# Reading a minibinder's interface with a YdhG-like protein

The starting design is a helical minibinder of 87 residues that rests mainly through its first and fourth helices on a YdhG-like domain-containing protein from Micrococcales.

The target sequence, which may be one domain of that protein: MPEQGGQLHDLLRAWARGICALEAATELLIRAGLAGPTHPWVCRAPEPAGGRGVAWIDFAAVSAYVGPMSPPERRVLLFAASLSDVDAAPAVRLGDLTRVGPRRMELLIAALRHAGGQRDAWQERARAGG

The starting binder sequence: MEEKLKEFLKKQLEKFRKRGMNPEMIDEMYKLIDEDKAKDLAELFVKFAKENIKNEEDRQALIEFYRTFLSYFEYFGLSDELEKLLF

Folding the sequences together gives this model.
């Protein structure tokens, strides 16, 4: 089934807009394939009549779901939670971030640049197919 | 209001509490969420934001609530006012 993420991802980006750290954490999960409709930290609420819906990421809840994930995916998810400015986010060891593979490493670097204010960080090349 | 939305809004109210925002208004917002009174909640949030926006970090916490509840603010005709206040 093709990913039904285009509209969901647009809602997530709209939700995060205006706060660089939240934007970066949200974009990271989108690009890493960790912000789809089946992920328990990705939440939606239906619209009231005539309104727009909302989607968000509950970054405070991600640590409850990391147990069965592969180590590289877990590391990306926890990094995103740490970026999101949630005080309850678990600390991330820098050494763990070097063990995610080259594609995910480029995404982590871009997320950090974005959180620091560089919104065009995601346009860099160097990605292998994924 | 959906239960996941109510739960997430309550998490955001705890952020407001940790930031020292008006605790009586926070308690009232909790009550309005539990009673499923979305319009009253939206109207109280407008007043709350006006009284508690003091610095950029407060503004960011308030923006997160606003964006989470945006469909309701739009439905009740309060989104333009909050856009001017928060942005």
């Amino acid at each position: 089934m093709p990913e039904q993420g285009g509209q969901l991802h647009d809602l997530l980006r709209a939700w995060a807009r205006g706060i660089c750290a939240l934007e970066a954490a949200t974009e990271l999960l989108i690009r890493a394939g960790l912000a789809g409709p089946t992920h328990p930290w990705v939440c939606r609420a239906p619209e009231p009549a005539g309104g727009r819906g909302v989607a968000w990421i509950d970054f405070a809840a991600v640590s409850a779901y990391v147990g069965p994930m592969s180590p590289p995916e877990r590391r990306v998810l926890l990094f995103a939670a740490s970026l999101s400015d949630v005080d309850a986010a678990p600390a991330v060891r820098l050494g763990d971030l070097t063990r995610v593979g080259p594609r995910r490493m480029e995404l982590l670097i871009a997320a950090l640049r974005h959180a620091g204010g560089q919104r065009d960080a995601w346009q860099e090349r160097a990605r292998a197919g994924g | 209001m959906e239960e996941k939305l109510k739960e997430f809004l309550k998490k955001q109210l705890e952020k407001f509490r940790k930031r020292g925002m008006n605790p009586e208004m926070i308690d009232e917002m909790y009550k309005l969420i539990d009673e499923d009174k979305a319009k009253d909640l939206a109207e109280l949030f407008v007043k709350f934001a006006k009284e508690n926006i003091k610095n950029e970090e407060d503004r960011q916490a308030l923006i997160e609530f606003y964006r989470t509840f945006l469909s309701y603010f739009e439905y009740f005709g309060l989104s333009d006012e909050l856009e001017k206040l928060l942005f």

On helix 1, binder L5 and F8 lie against target W56. F8 also reaches target W15 and D58, and binder K11 forms a salt bridge with that aspartate. Helix 4 runs past target I19, R17 and W15 toward the loop holding P48 and A49.

Every structure here, and every gain, loss or tie, is a computational estimate rather than a measurement. Each round mutates the parent, meaning the best design so far.

## Round 1: E64Y/Y75I

Binder E64 touches target W15, and binder Y75 covers target P48 and A49. What would you expect from E64Y/Y75I?

Expect roughly unchanged binding, so the parent stays. Y64 meets target L22, while I75 keeps only P48. Elsewhere, gains include a salt bridge from binder R19 to target D87, but binder F8 leaves W15. These changes may cancel.

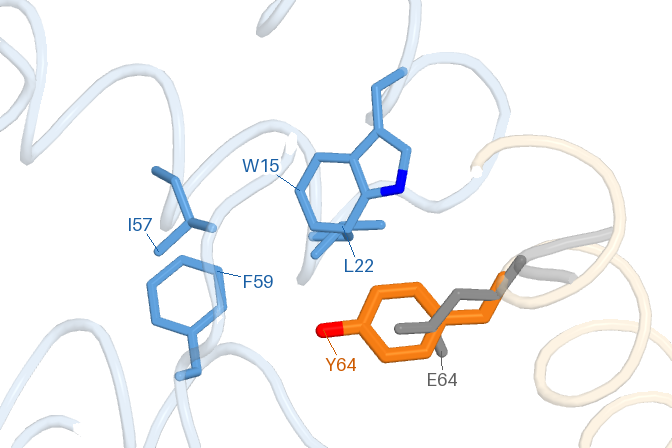
E64Y near target W15, L22, I57 and F59, with the old side chain gray, the new one orange and target residues blue. The close-ups each come from a single predicted structure, whose polar contacts are dashed; the discussion ignores those that don't recur across predictions.

## Round 2: R67N

Binder R67 lies against target W15 and hydrogen-bonds to the backbone of target R17, close to that residue's positive charge. Should R67N bind worse than the parent?

No, it is predicted to bind far better, and it becomes the parent. N67 still touches W15 and hydrogen-bonds to the backbones of both W15 and R17. Target R17 also gains a salt bridge with binder E83 and a contact with binder F87. The short, neutral amide probably fits this backbone while relieving charge repulsion.

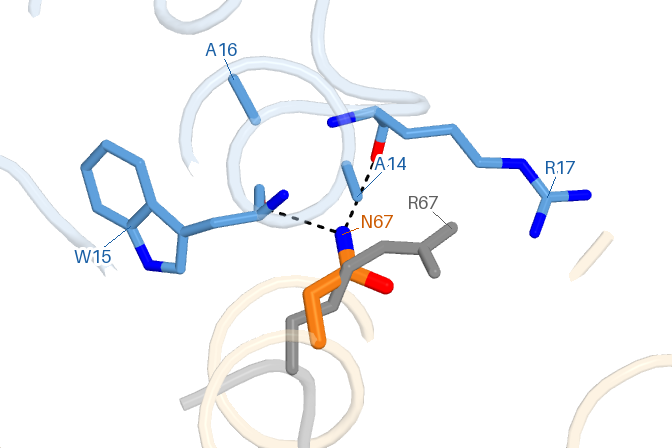
R67N beside target A14, W15, A16 and R17.

## Round 3: K4L

Binder K4, on helix 1, rests on target W56. Does K4L improve affinity?

No, predicted affinity is steady, and the lysine stays. L4 keeps W56 and adds target C43. Lysine's hydrocarbon stem may already supply what packing is useful here.

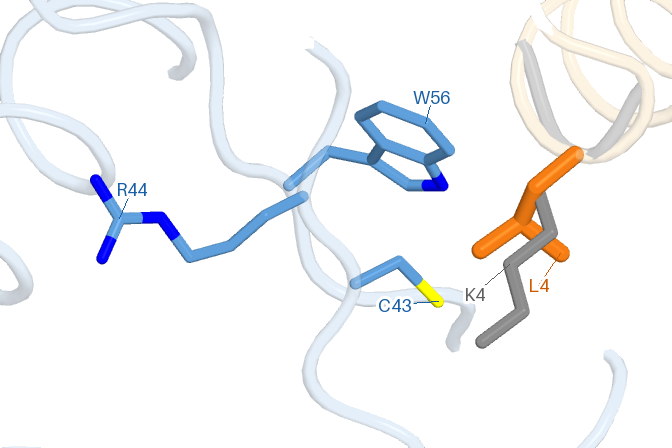
K4L with target C43, R44 and W56.

## Round 4: N67Y

Binder N67 hydrogen-bonds to the target backbone at W15 and R17. How is binding affected by N67Y?

Very negatively, by prediction, so N67 is retained. No reliable pose emerges, leaving the new contacts unknown. A bulky ring plausibly cannot reproduce the amide's close fit.

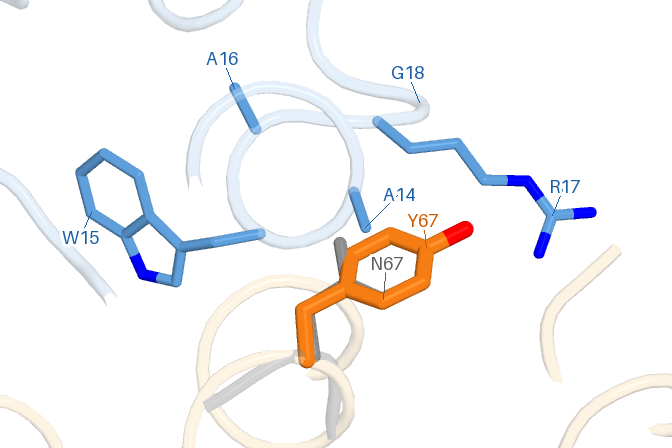
N67Y laid onto the parent's pose, beside target residues A14 through G18.

## Round 5: E2D/N67R

Binder E2 touches target A45 and P46, while N67 holds the backbone of target W15 and R17. What would you expect from E2D/N67R?

Expect weaker binding, likely, and the pair is dropped. D2 keeps the same partners. R67 lacks the hydrogen bond to W15, and binder E83 and F87 let go of R17. This mirrors round 2, pointing to the arginine.

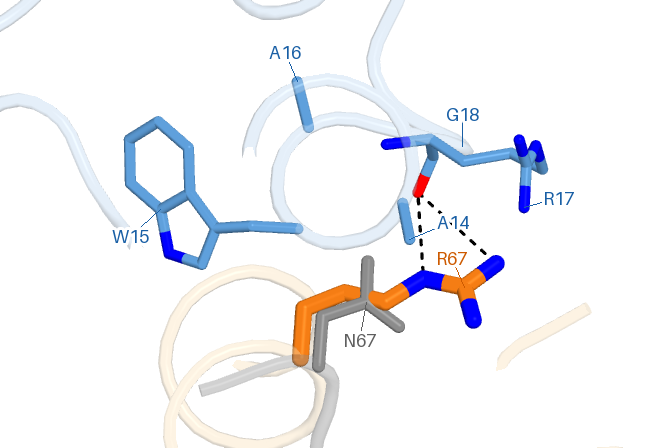
N67R near target W15, R17 and G18.

## Round 6: F8L/I63L

Binder F8 spans target W15 and W56, and binder I63 sits on target I19. Should the F8L/I63L variant bind worse?

Yes, it is predicted to fall below the parent, which stays. L63 adds target G18, but L8 misses W15, and binder K11 loses its salt bridge to target D58. Removing the ring is a plausible cause, though this round cannot separate the mutations.

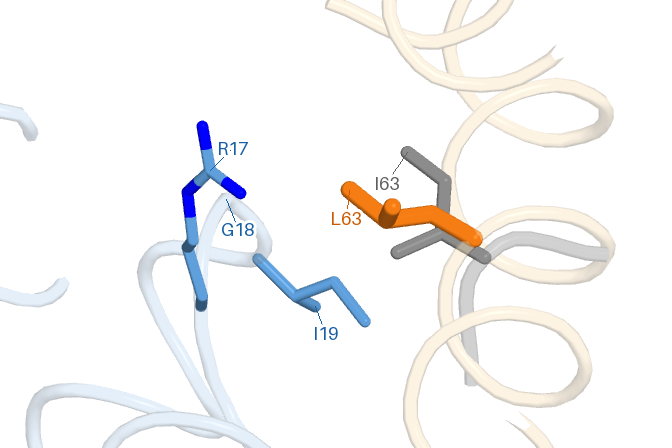
I63L beside target R17, G18 and I19.

## Round 7: L5F

Binder L5 nestles against A45 and W56 on the target's strands. Can you tell whether L5F improves affinity?

Computed affinity holds level, so leucine remains. F5 keeps both partners and reaches target V54, while binder E2 loses A45. The patch seems to accept a larger hydrophobic group without rewarding it.

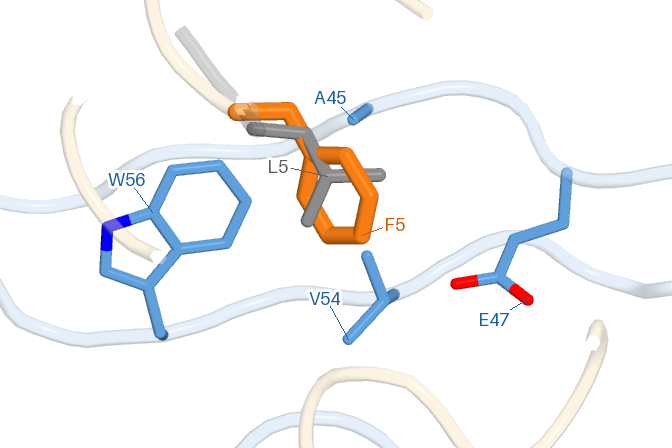
L5F among target A45, E47, V54 and W56.

## Round 8: L5G/E64P

Binder L5 contacts target A45 and W56, and in this parent E64 touches target L22. How does binding respond to L5G/E64P?

Negatively, as modelled, and neither mutation is kept. G5 only grazes W56, and P64 shifts to target I19. Glycine removes the packing side chain and proline tends to disturb a helix, so either could contribute.

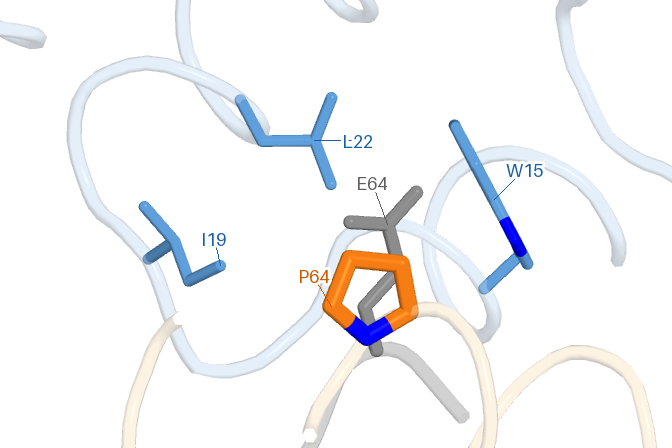
E64P with target W15, I19 and L22.

## Round 9: N67I/E83Q

Binder N67 bonds to the backbone of target W15 and R17, while E83, on helix 5, pairs with R17's charge. What would you expect if N67I/E83Q were applied?

Expect much weaker binding, leaving the parent in place. I67 touches target W15 and A16 without the hydrogen bonds, and Q83 has no lasting contact. Losing the polar grip around R17 probably explains the drop, though each mutation's share is unresolved here.

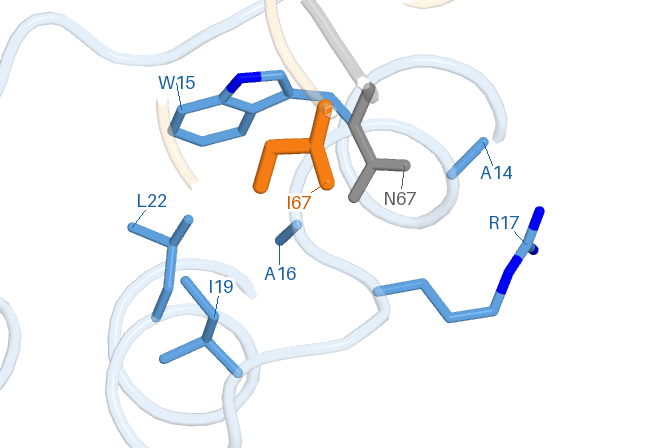
N67I near target W15, A16, R17 and I19.

## Round 10: F8A

The ring of binder F8 lies against target W15 and W56. Should F8A bind worse than the parent?

Yes, worse binding is predicted, and phenylalanine stays. A8 touches only W56. As with leucine, the replacement seems to lack the reach and broad face needed to span the tryptophans.

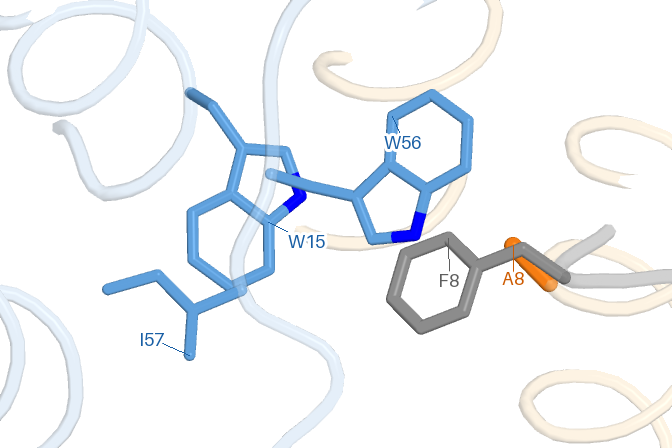
F8A beside target W15, W56 and I57.

## Round 11: Y75W

Binder Y75, on helix 4, leans on target loop residues P48 and A49. Does Y75W raise affinity?

No, predicted affinity is about the same, and the parent stands. W75 merely brushes A49. Since reduced contact costs so little, this edge of the interface probably contributes modestly.

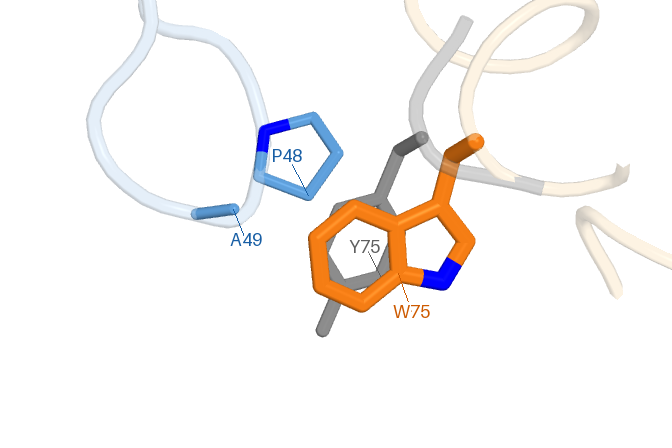
Y75W with target P48 and A49.

## Round 12: N67R/E83I

Binder N67 engages the backbone of target W15 and R17, and binder E83 forms a salt bridge with R17. How is binding affected by N67R/E83I?

The predicted effect is strongly negative, and the variant is set aside. Its placement is too uncertain to read contacts from. Arginine presumably brings back the drawbacks seen earlier, but why the loss exceeds that of round 5 is unclear.

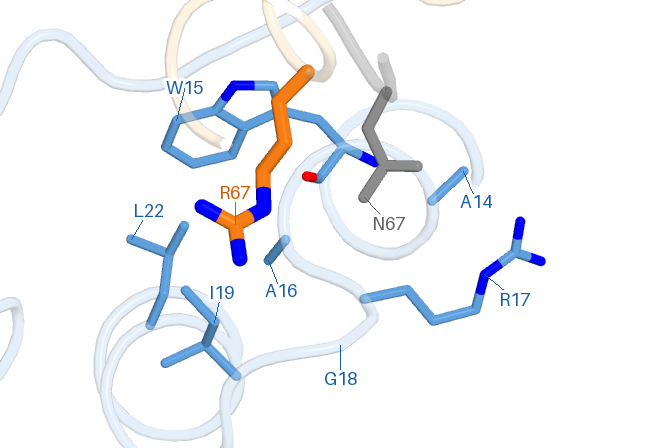
N67R near target W15, R17, I19 and L22.

## Round 13: L5N

Binder L5 sits against target A45 and W56. What would you expect from L5N?

Expect far weaker binding, so leucine is kept. N5 has the same neighbours, and binder S71 even gains a hydrogen bond to target E47, so contacts alone do not explain the loss. A likely cost is burying a polar amide on a hydrophobic patch that cannot replace its bonds to water.

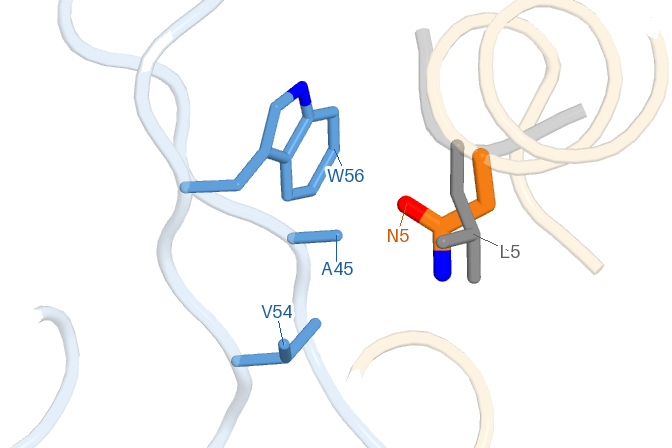
L5N among target A45, V54 and W56.

## Round 14: K15V/E64I

Binder K15, on helix 1, has no persistent target contact, while binder E64 touches target L22. Should K15V/E64I bind worse than the parent?

No, it is predicted to bind better and becomes the new parent. V15 meets target D87, and I64 contacts both I19 and L22 of the target. Binder F8 and F87 also gain target D58 and G18, respectively. Isoleucine plausibly suits its hydrophobic neighbours better than glutamate, but neither mutation is tested alone.

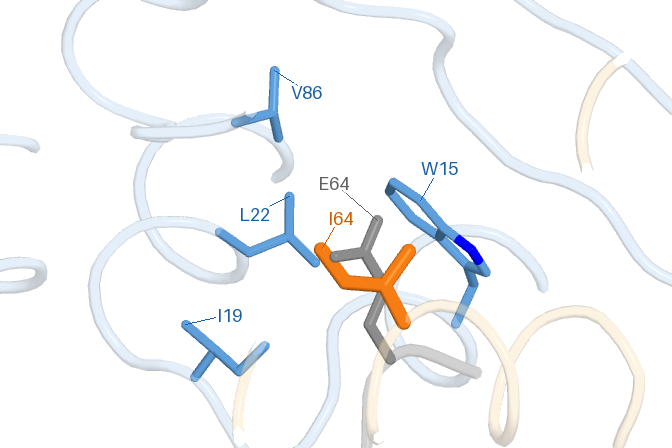
E64I with target W15, I19, L22 and V86.

## Round 15: K4Q

Binder K4 still rests on target W56. Would K4Q improve affinity?

No, modelled affinity is steady, and the mutation is not kept. Q4 touches target C43 and W56, as leucine did. Charged, polar and hydrophobic residues fare alike, suggesting a permissive position.

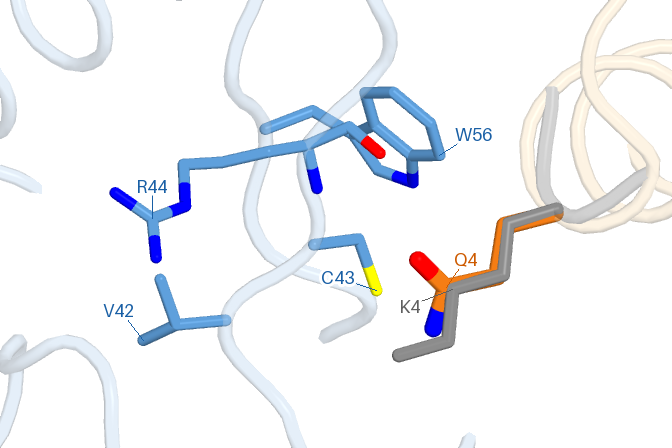
K4Q beside target V42, C43, R44 and W56.

## Round 16: E83G

Binder E83 makes a salt bridge with target R17. How is binding affected by E83G?

Hardly at all, by prediction, and the parent stays. G83 has no stable contact, and binder F87 also leaves R17. The bridge appears dispensable, which suggests that position 67 drives the losses in rounds 9 and 12, although those used other replacements for E83.

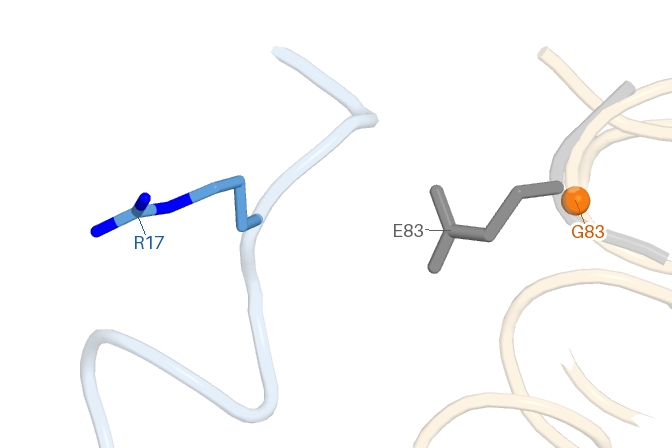
E83G with target R17.

## Round 17: I63Y

Binder I63, on helix 4, lies against target I19. What would you expect from I63Y?

Expect weaker binding, likely, so isoleucine remains. Y63 touches target R17, G18 and I19 and hydrogen-bonds to R17's backbone. However, binder K4, F8 and I64 lose target W56, W15 and I19, respectively. The large ring may gain its local contacts by nudging the rest of the binder out of place.

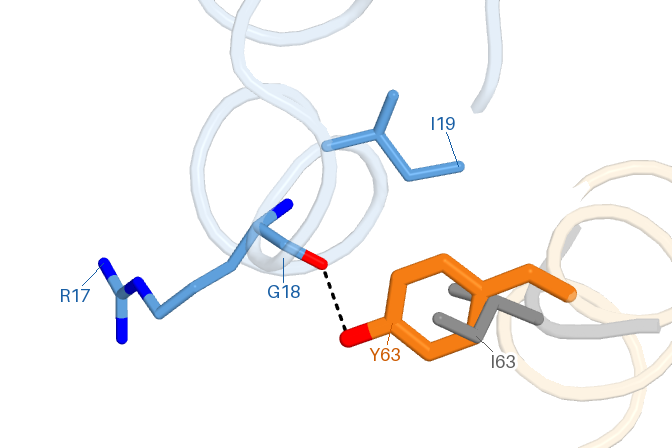
I63Y beside target R17, G18 and I19.

## Round 18: K18S

Binder K18, on helix 1, forms a salt bridge with target D87. Should K18S bind worse?

No, it is predicted to roughly match the parent, which is retained. S18 hydrogen-bonds to D87 instead. Either that bond compensates or the salt bridge adds little.

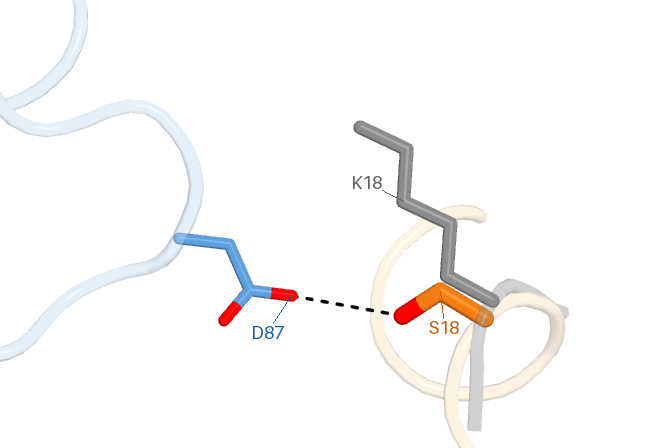
K18S with target D87.

## Round 19: F8L/Q60I

Binder F8 contacts target W15, W56 and D58, and binder Q60 touches target I19. Does F8L/Q60I improve affinity?

No, predicted affinity drops, and the parent stays. I60 keeps I19, but L8 holds only W56. Binder L5, K11 and V15 lose target W56, D58 and D87, respectively, while binder M1 and E2 make backbone hydrogen bonds with target E47, bringing the glutamates close. Helix 1 seems to shift without its ring, although Q60I may share the blame.

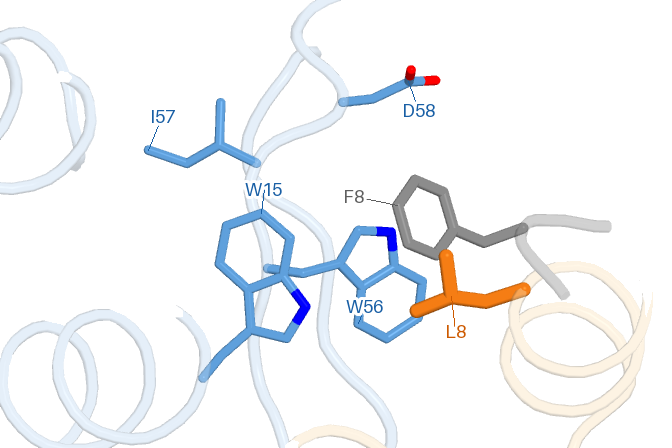
F8L among target W15, W56, I57 and D58.

## The resulting design

The best design is the round 14 variant, carrying K15V/E64I/R67N. It is predicted to bind far better than the start, and its interface is modelled with confidence.

Its sequence: MEEKLKEFLKKQLEVFRKRGMNPEMIDEMYKLIDEDKAKDLAELFVKFAKENIKNEEDRQALIIFYNTFLSYFEYFGLSDELEKLLF

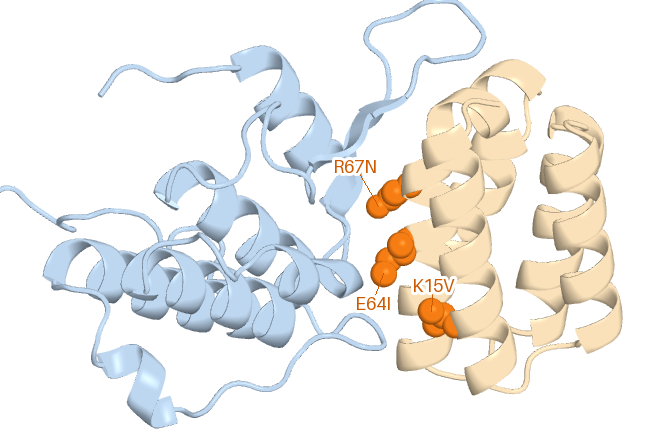
The whole final complex, with the target pale blue, the binder pale orange and side chains that differ from the start as orange spheres.

## What this target wants from a binder

The predictions most clearly favor asparagine at binder position 67, where a compact, neutral amide bonds to the backbone of target W15 and R17. On helix 1, they favor phenylalanine at 8 to span target W15 and W56, and a hydrophobic leucine or phenylalanine at 5 against target A45 and W56. Isoleucines at 63 and 64 suit the target's I19 and L22 patch, though the evidence for I64 comes jointly with V15.

Binder positions 4, 18, 75 and 83 tolerate the single mutations tried, so extra contacts or salt bridges there seem to matter little. The predictions argue against arginine, tyrosine and probably isoleucine at 67, a polar amide at 5, smaller residues at 8, tyrosine at 63, and the pairing of glycine at 5 with proline at 64.